The target is a DUF2190 domain-containing protein from Phyllobacteriaceae, or possibly one domain of it: MLSNERNTKSRTANRRVVPVKAATVIFAGALVVNDAGKAAPGKTAAGLVGLGRAAETVDNTSGGKSIEIDAGTFLFGNSSADPVTAASIGKDVYIVDDETVAATSDTNARSVAGICFDVDDSGVWVTFA

The starting design is a minibinder of 63 residues: DEFGYDYDLSPEDRAEYQEQKRAYKAEGYSRAQLERFLRYIAWRLRLRARGGDRDRDRDRRRQ

The two are predicted to dock like this:
């Protein structure tokens, strides 16, 4: 509880560094998720949260590595089985894998990637905060 | 197995490849993601084996 001014530190909110999950390779450009405090490639699973786009390829098969993840708006593939449409703009989109998003959670089998900023013939523009 | 990227690796490197494969499969990735992961791992293990051979050759020359 504050009773006076606070010198709140700030930083640019476009990149973060997260430890990579054990036995994991993340390829540059991948949709990266937070899996219980560790970065991993996107996949169809519950309990994940989309973080953004991998800034670089990181091979953590030996352990001890971290990865730079870009926040922002990036283009990913559109699921053919559960396509994102214009009706999805402004709503959550869901992780299929490390390059593909879908319109629904598929009865909670998928985790949220981010917000659909736009969708066109090239794919889905997804915003990560 | 059906990917077969490890057949030309040493027994030790093949064992590491198989362990990485087992760990990665447990995480529920798609078949395409698993294939990309395994191709990358096999490539890296071959690269490491080449570096190790050069190091052994240097050590022999010093002796």
């Amino acid at each position: 509880m504050l009773s006076n001014e606070r010198n709140t530190k700030s930083r640019t909110a476009n990149r973060r560094v997260v430890p990579v999950k054990a036995a994991t390779v993340i390829f540059a450009g991948a949709l990266v998720v937070n899996d219980a405090g560790k970065a991993a490639p996107g996949k169809t699973a519950a309990g994940l949260v989309g973080l953004g786009r991998a800034a670089e390829t990181v091979d953590n098969t030996s352990g001890g590595k971290s990865i730079e993840i870009d926040a922002g708006t990036f283009l990913f593939g559109n699921s053919s089985a559960d396509p994102v449409t214009a009706a999805s703009i402004g709503k959550d989109v869901y992780i299929v894998d490390d390059e593909t998003v879908a319109a629904t959670s598929d009865t909670n089998a998928r985790s949220v990637a981010g917000i659909c900023f736009d969708v066109d013939d090239s794919g889905v523009w997804v915003t990560f905060a | 197995d059906e990917f077969g990227y490890d057949y030309d690796l040493s027994p030790e490197d093949r064992a590491e490849y198989q362990e990485q494969k087992r760990a990665y499969k447990a995480e529920g990735y798609s078949r395409a993601q698993l294939e990309r992961f395994l191709r990358y791992i096999a490539w890296r293990l071959r690269l490491r084996a080449r570096g190790g051979d050069r190091d052994r050759d240097r050590d022999r020359r010093r002796q």

The site is made mostly of target loops. Ala23, Thr24, Val25, Phe27, Pro41 and Thr61 offer surfaces to pack against. Around them lie the positive Lys21 and Lys43 and the negative Asp35, Asp59, Asp97, Asp98 and Glu99. The binder meets this surface with two helices and the loop between them. All the structures and binding effects here are computed, and it would take experiments to confirm them. Each mutant carries substitutions in the binder and is compared with the best design so far, the incumbent.

We begin with Glu27 to Thr and Gln33 to Phe, and the modelled interface deteriorates. In the starting design, Glu27 on the first helix forms salt bridges with the target's Lys21 and Lys43, while Gln33 on the second hydrogen-bonds to the backbone of target Gly42. Threonine has no charge and phenylalanine no polar group, and the mutant cannot be placed reliably. Either substitution could be responsible.

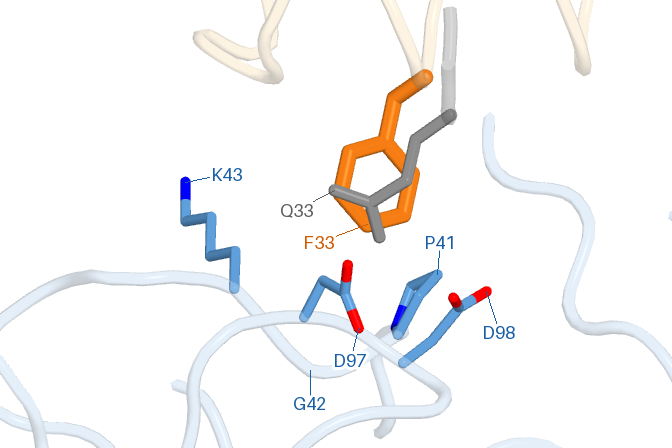
Gln33 to Phe near target Gly42, Asp97 and Asp98, with the old side chain gray, the new one orange and target residues blue, as in all the close-ups. In every panel, a dashed line is a polar contact in that particular model; the text goes by what most predictions agree on, which may be fewer bonds.

With Tyr40 to His, on the second helix, predicted affinity increases. The tyrosine packs against target Val25, Phe27 and Asp59 and hydrogen-bonds to that aspartate. Histidine keeps the hydrogen bond and the packing on Val25 and Phe27. Elsewhere, binder Tyr24 gains contacts with target Ala23 and Thr24, while binder Phe37 leaves target Val25. The smaller ring may let the helices settle differently. This mutant becomes the incumbent.

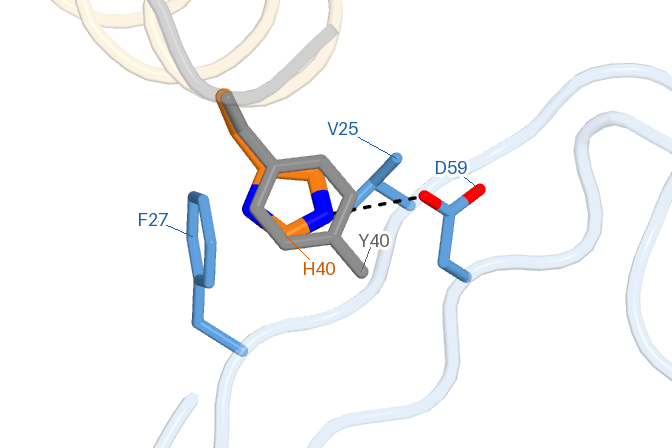
Tyr40 to His beside target Val25, Phe27 and Asp59.

Combining Gln33 to Gly with His40 to Asp has a strongly negative predicted effect, and no dependable pose emerges. Glycine removes a side chain that now reaches the target's Gly42, Asp97 and Asp98, and it tends to destabilize helices. Aspartate would put a negative charge beside target Asp59. Both are plausible causes.

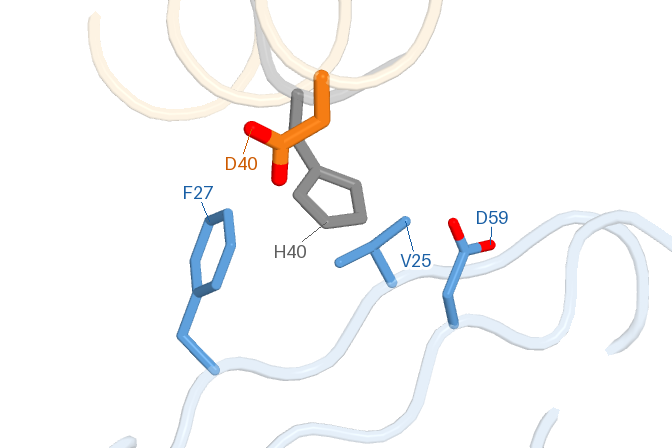
His40 to Asp, laid onto the earlier pose, with target Val25, Phe27 and Asp59.

Next is Phe37 to Tyr, on the second helix, and predicted affinity decreases. The ring still packs on target Phe27 and Pro41, and its new hydroxyl bonds to target Asp98. However, binder Gln33 loses its own bond to Asp98, and binder Tyr24 loses one to target Thr24. Although binder Arg44 gains a bond to target Thr61, the exchange apparently does not pay.

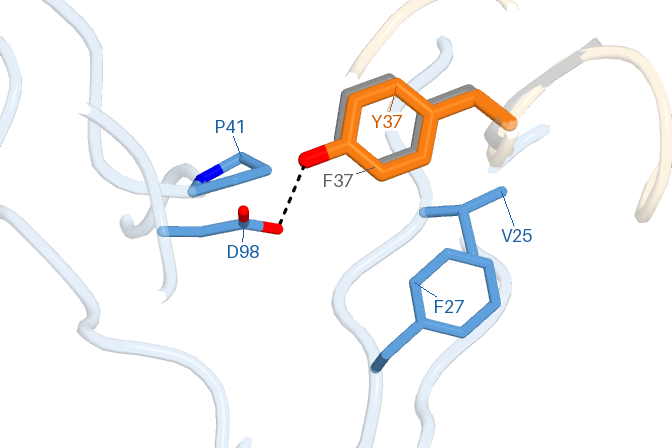
Phe37 to Tyr among target Val25, Phe27, Pro41 and Asp98.

When we change Glu27 to Pro, the modelled interface deteriorates. The backbone hydrogen bond to target Lys43 survives, but the salt bridges disappear, as do the contacts of binder Tyr24. Glutamate sits close to the target's negative Asp35, yet its attraction to the lysines seems to outweigh that repulsion. Proline may also disturb the end of the helix.

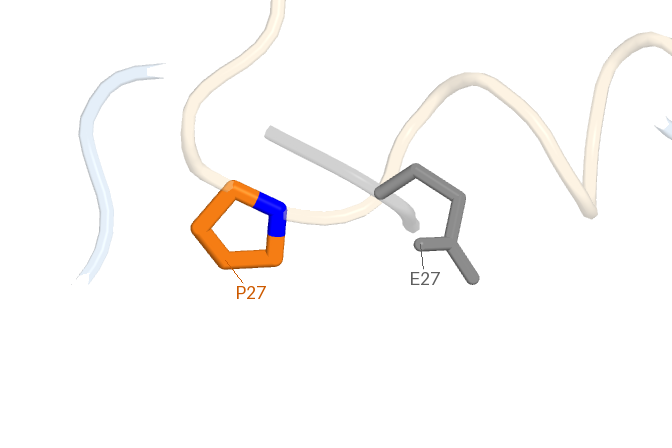
Glu27 to Pro, with the old binder laid onto the new pose and no target residue close enough to draw.

For Gln20 to Leu with Arg36 to Lys, the predicted effect is positive. On the first helix, leucine keeps glutamine's packing on target Thr61 and adds target Ala23, a natural partner for a nonpolar side chain. On the second, lysine keeps arginine's salt bridge to target Glu99 but drops the one to Asp98. Binder Phe37 gains packing on target Thr24 and Val25, and binder Tyr29 bonds to the backbone of target Pro41, while binder Tyr24 loses contacts. We cannot divide the credit, and both substitutions enter the incumbent.

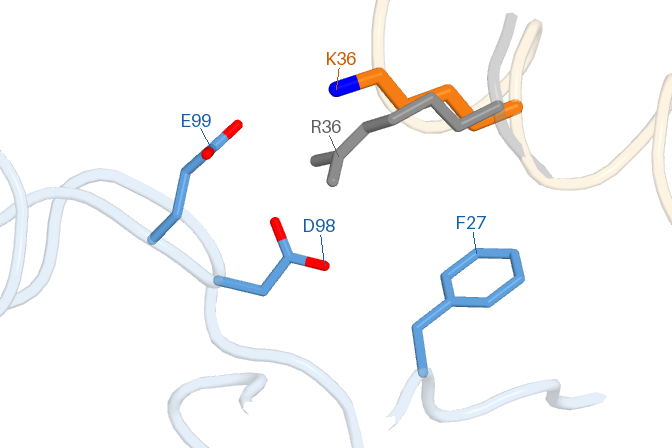
Arg36 to Lys near target Phe27, Asp98 and Glu99.

On this new background, Phe37 to Tyr leaves predicted affinity essentially unchanged. The ring now lies against target Ala23, Thr24 and Val25, and tyrosine trades packing on Thr61 for a hydrogen bond to the Ala23 backbone. The cost of a substitution evidently depends on its surroundings, but the hydroxyl helps in neither setting, so phenylalanine stays.

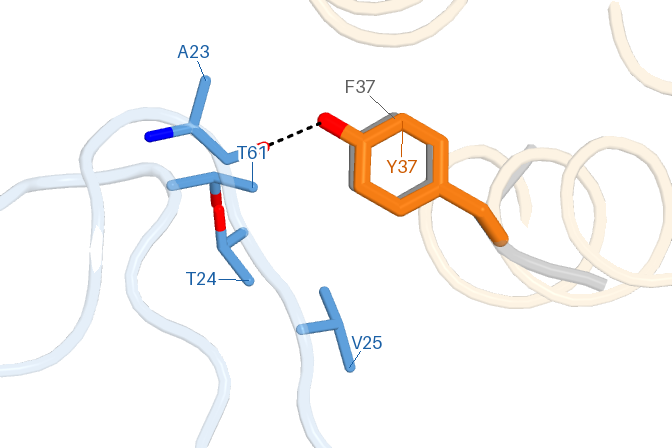
Phe37 to Tyr beside target Ala23, Thr24, Val25 and Thr61.

Leu20 to Ile and Arg44 to Lys together make the modelled interface deteriorate sharply. Lysine, on the second helix, preserves arginine's salt bridge to target Asp59 and hydrogen bond to Thr61. Isoleucine, though, loses leucine's hold on target Ala23 and Thr61, and binder Tyr29, Gln33 and Ile41 each lose a contact too. Suspicion falls on isoleucine, which branches closer to the backbone, but neither substitution is tested alone.

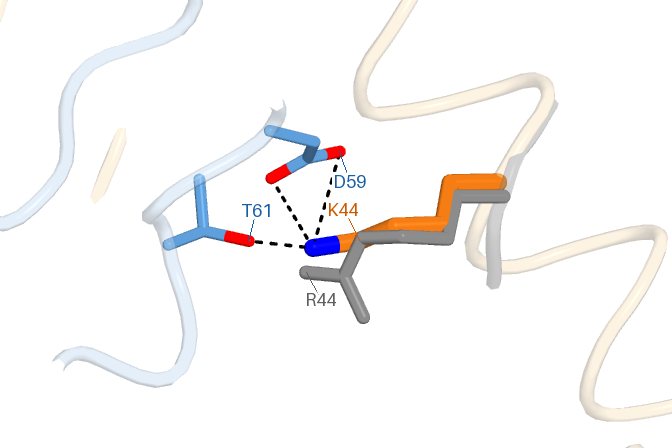
Arg44 to Lys with target Asp59 and Thr61.

With Gln33 to Asp alone, predicted affinity decreases steeply, and the binder has no reliable placement. Glutamine bonds to the backbone of target Gly42, packs on Asp97 and bonds to Asp98. Aspartate is shorter, cannot donate a hydrogen bond from its side chain, and would probably be repelled by those acidic neighbors.

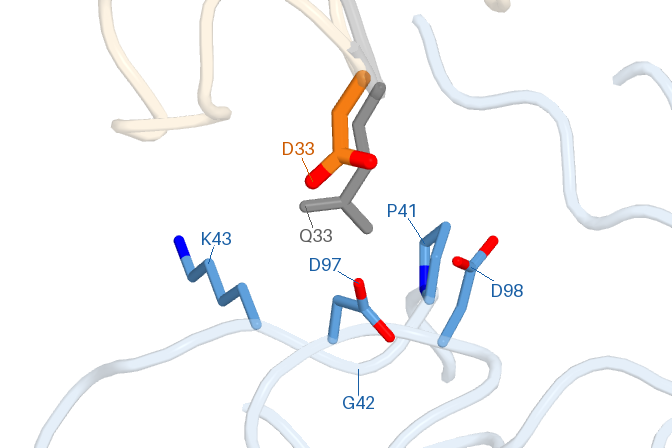
Gln33 to Asp, laid onto the earlier pose, near target Gly42, Asp97 and Asp98.

The predicted effect of Arg58 to Glu is neutral. Far along the second helix, neither side chain makes lasting contact with the target, which probably explains why reversing the charge matters so little. The incumbent stands.

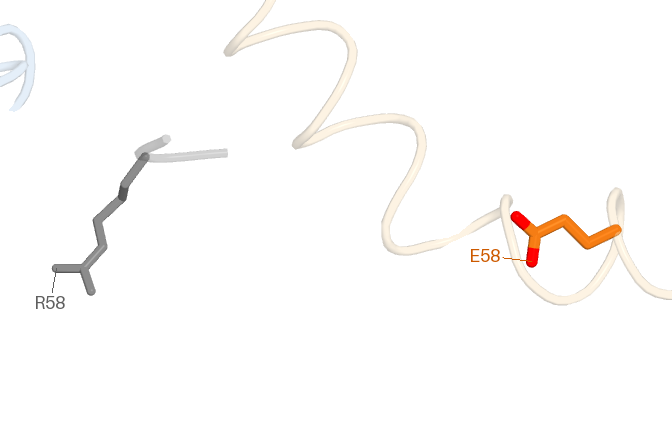
Arg58 to Glu, with the old binder laid onto the new pose and no target residue near enough to show.

Now take Gly4 to Pro with Tyr24 to Phe: the modelled interface improves greatly. Position 4, in a loop, has no steady target contact before or after. On the first helix, Tyr24 only grazes target Ala23 and Pro41, whereas phenylalanine packs against Ala23, Thr24, Val25 and Thr61. Binder Phe37 shifts from target Thr24 toward Phe27 and Pro41, while binder Tyr29 and Gln33 each give up a hydrogen bond. Shedding the hydroxyl probably lets the ring nestle in, although proline could contribute by stiffening its loop. The pair is carried forward as the new incumbent.

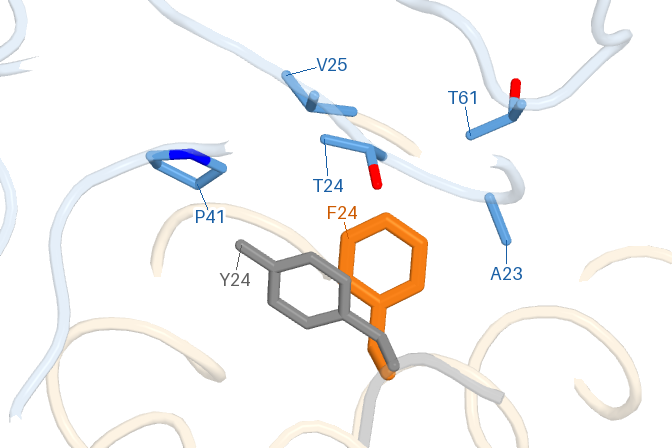
Tyr24 to Phe with target Ala23, Thr24, Val25, Pro41 and Thr61.

For the binder's Ala23 to Lys with His40 to Met, the predicted effect is strongly negative, and the pose becomes uncertain. This alanine, on the first helix, only brushes the target's own Ala23, and lysine adds bulk and charge there. Methionine lacks histidine's ring and could not replace its bond to target Asp59. Either might unseat the binder.

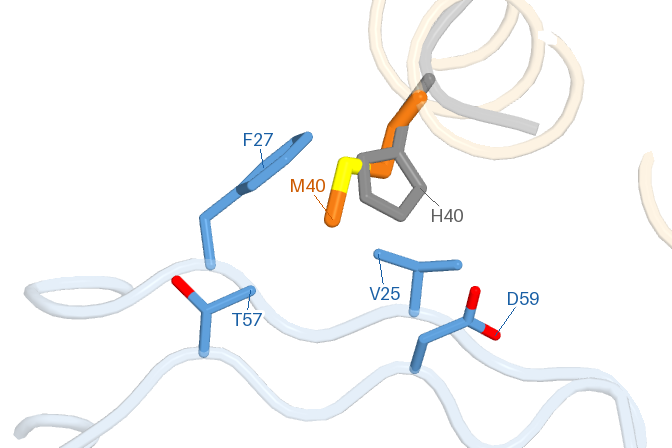
His40 to Met near target Val25, Phe27 and Asp59.

Predicted affinity decreases sharply with Phe24 to Val and Glu27 to Met. Valine barely reaches target Ala23 and loses the rest of the ring's packing. Methionine packs on that alanine and retains the backbone bond to target Lys43, but forfeits the salt bridges. Small gains by binder Tyr29 and Ile41 apparently cannot offset these combined losses.

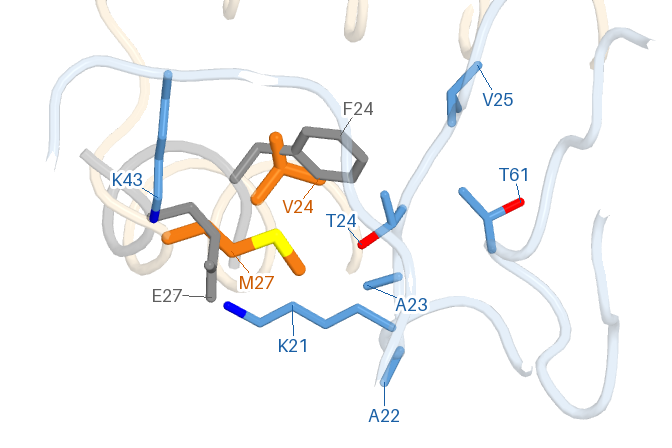
Phe24 to Val and Glu27 to Met, with target Lys21, Ala23, Val25, Lys43 and Thr61.

Pairing Leu20 to Tyr with Gly28 to Gln makes the modelled interface deteriorate badly. Tyrosine keeps the packing on target Thr61, bonds to its backbone and reaches target Ala23. Glutamine, in the connecting loop, skims target Lys43 and Thr44 much as glycine does. These contacts do not explain the result, though the loop may need glycine's flexibility.

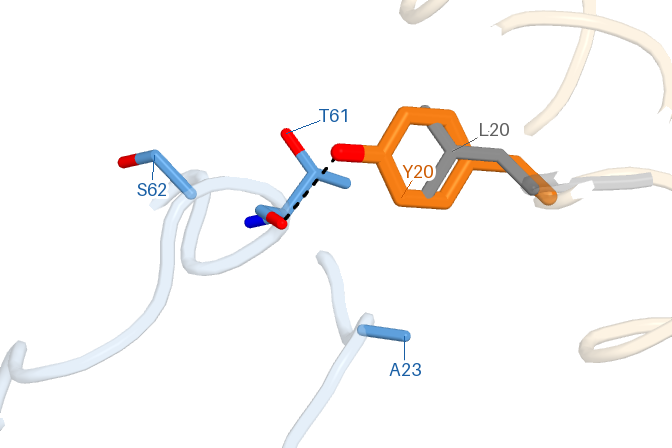
Leu20 to Tyr beside target Ala23, Thr61 and Ser62.

When Leu20 to Tyr comes with Phe24 to Leu, the predicted effect is strongly negative. Tyrosine again bonds to the backbone of target Thr61, and binder Ile41 picks up target Val25. But the new leucine hardly touches target Ala23 and leaves the rest of phenylalanine's patch, a likely source of at least part of the loss.

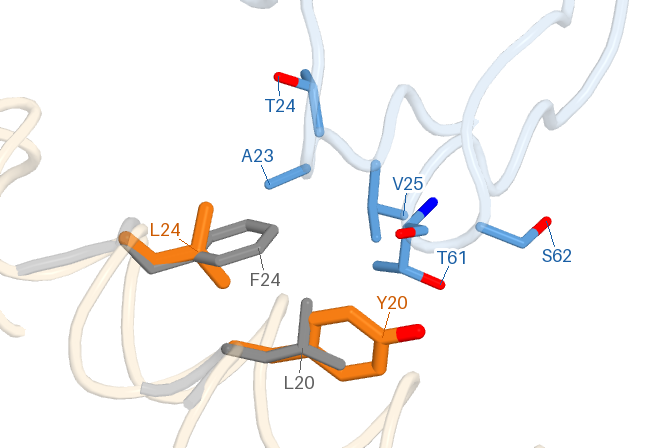
Leu20 to Tyr and Phe24 to Leu, with target Ala23, Thr24, Val25, Thr61 and Ser62.

Changing the binder's Ala23 to Leu and Tyr29 to Ala, we see predicted affinity decrease steeply, with no trustworthy pose. Tyr29, in the connecting loop, rests on target Pro41 and Lys43, and alanine is probably too small to do so. Leucine might also crowd the edge of the interface, and the two effects cannot be separated.

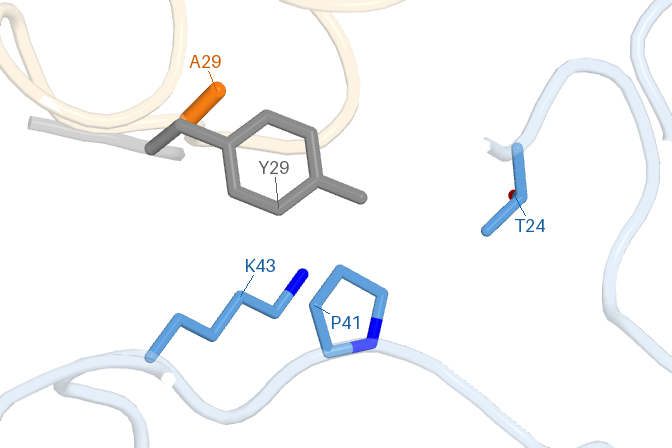
Tyr29 to Ala near target Thr24, Pro41 and Lys43.

With Phe24 to Leu by itself, the modelled interface deteriorates. Packing against target Ala23, Thr24, Val25 and Thr61 shrinks to a light touch on Ala23. Binder Leu20 and Ile41 take up some of that surface, while binder Phe37 loses target Val25. Being nonpolar seems insufficient here without the broad ring. The decline is milder than when Tyr20 is also present, suggesting that this tyrosine has a cost of its own.

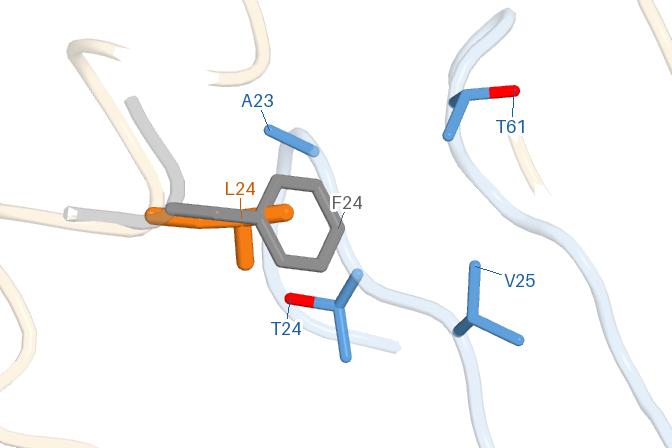
Phe24 to Leu against target Ala23, Thr24, Val25 and Thr61.

Glu27 to Phe with Tyr29 to Met has a large negative predicted effect, leaving the binder's position unresolved. The incumbent holds target Lys43 through both glutamate's charge and tyrosine's ring. The mutant removes both, along with the charge that pairs with target Lys21, so this side of the interface may lose its anchor.

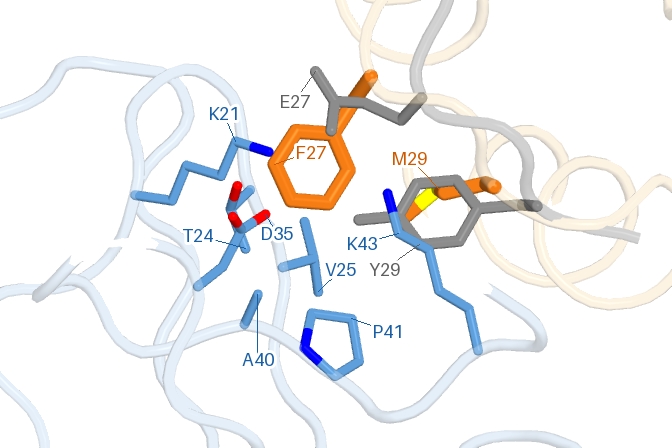
Glu27 to Phe and Tyr29 to Met, laid onto the earlier pose, near target Lys21, Asp35, Pro41 and Lys43.

For Gly28 to Ala with Phe37 to Asn, predicted affinity decreases greatly. Alanine makes the same faint contacts as glycine. Where phenylalanine packs on target Val25, Phe27 and Pro41, the small, polar asparagine only grazes Val25 and Phe27. Binder Phe24 loses some packing and Glu27 its backbone bond, although Lys36 gains a salt bridge to target Asp98. Losing the ring is the likelier cause, but loop strain may contribute.

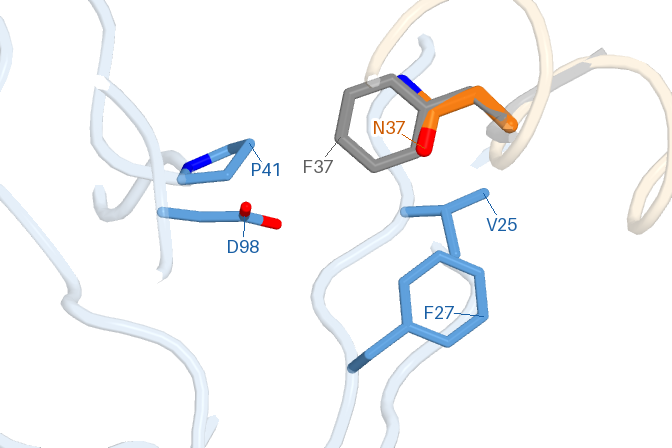
Phe37 to Asn among target Val25, Phe27, Pro41 and Asp98.

The best design overall therefore carries Gly4 to Pro, Gln20 to Leu, Tyr24 to Phe, Arg36 to Lys and Tyr40 to His. Its interface is modelled with confidence and is greatly improved over the start.

Here is its sequence: DEFPYDYDLSPEDRAEYQELKRAFKAEGYSRAQLEKFLRHIAWRLRLRARGGDRDRDRDRRRQ

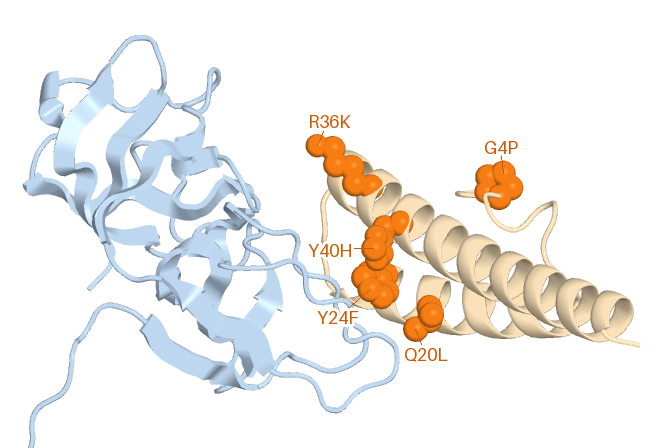
The final complex, with the target pale blue, the binder pale orange and side chains that differ from the start as orange spheres.

So what does this target want? The predictions favor an aromatic center, with binder Phe24 on target Ala23, Thr24, Val25 and Thr61, and binder Phe37 on target Val25, Phe27 and Pro41. Binder Leu20 and Ile41 add nonpolar packing on Thr61, and Tyr29 covers target Pro41 and Lys43. At position 40 they favor histidine, a compact ring that both packs and hydrogen-bonds to target Asp59.

Around that center, the favored designs complement the target's polar groups. They have an acid at position 27 for its Lys21 and Lys43, a neutral hydrogen-bond donor at 33 for its Gly42 backbone, and positive side chains at 36 and 44 for its Glu99 and Asp59.

The predictions argue against shrinking Phe24, replacing Glu27 or putting an acid at 33, and a hydroxyl at 37 brings no benefit. On evidence from paired substitutions only, they also discourage enlarging binder Ala23 or Gly28, using isoleucine or tyrosine at 20, and giving up the rings at 29, 37 and 40. An extra hydrogen bond is not expected to help if the surrounding fit suffers for it.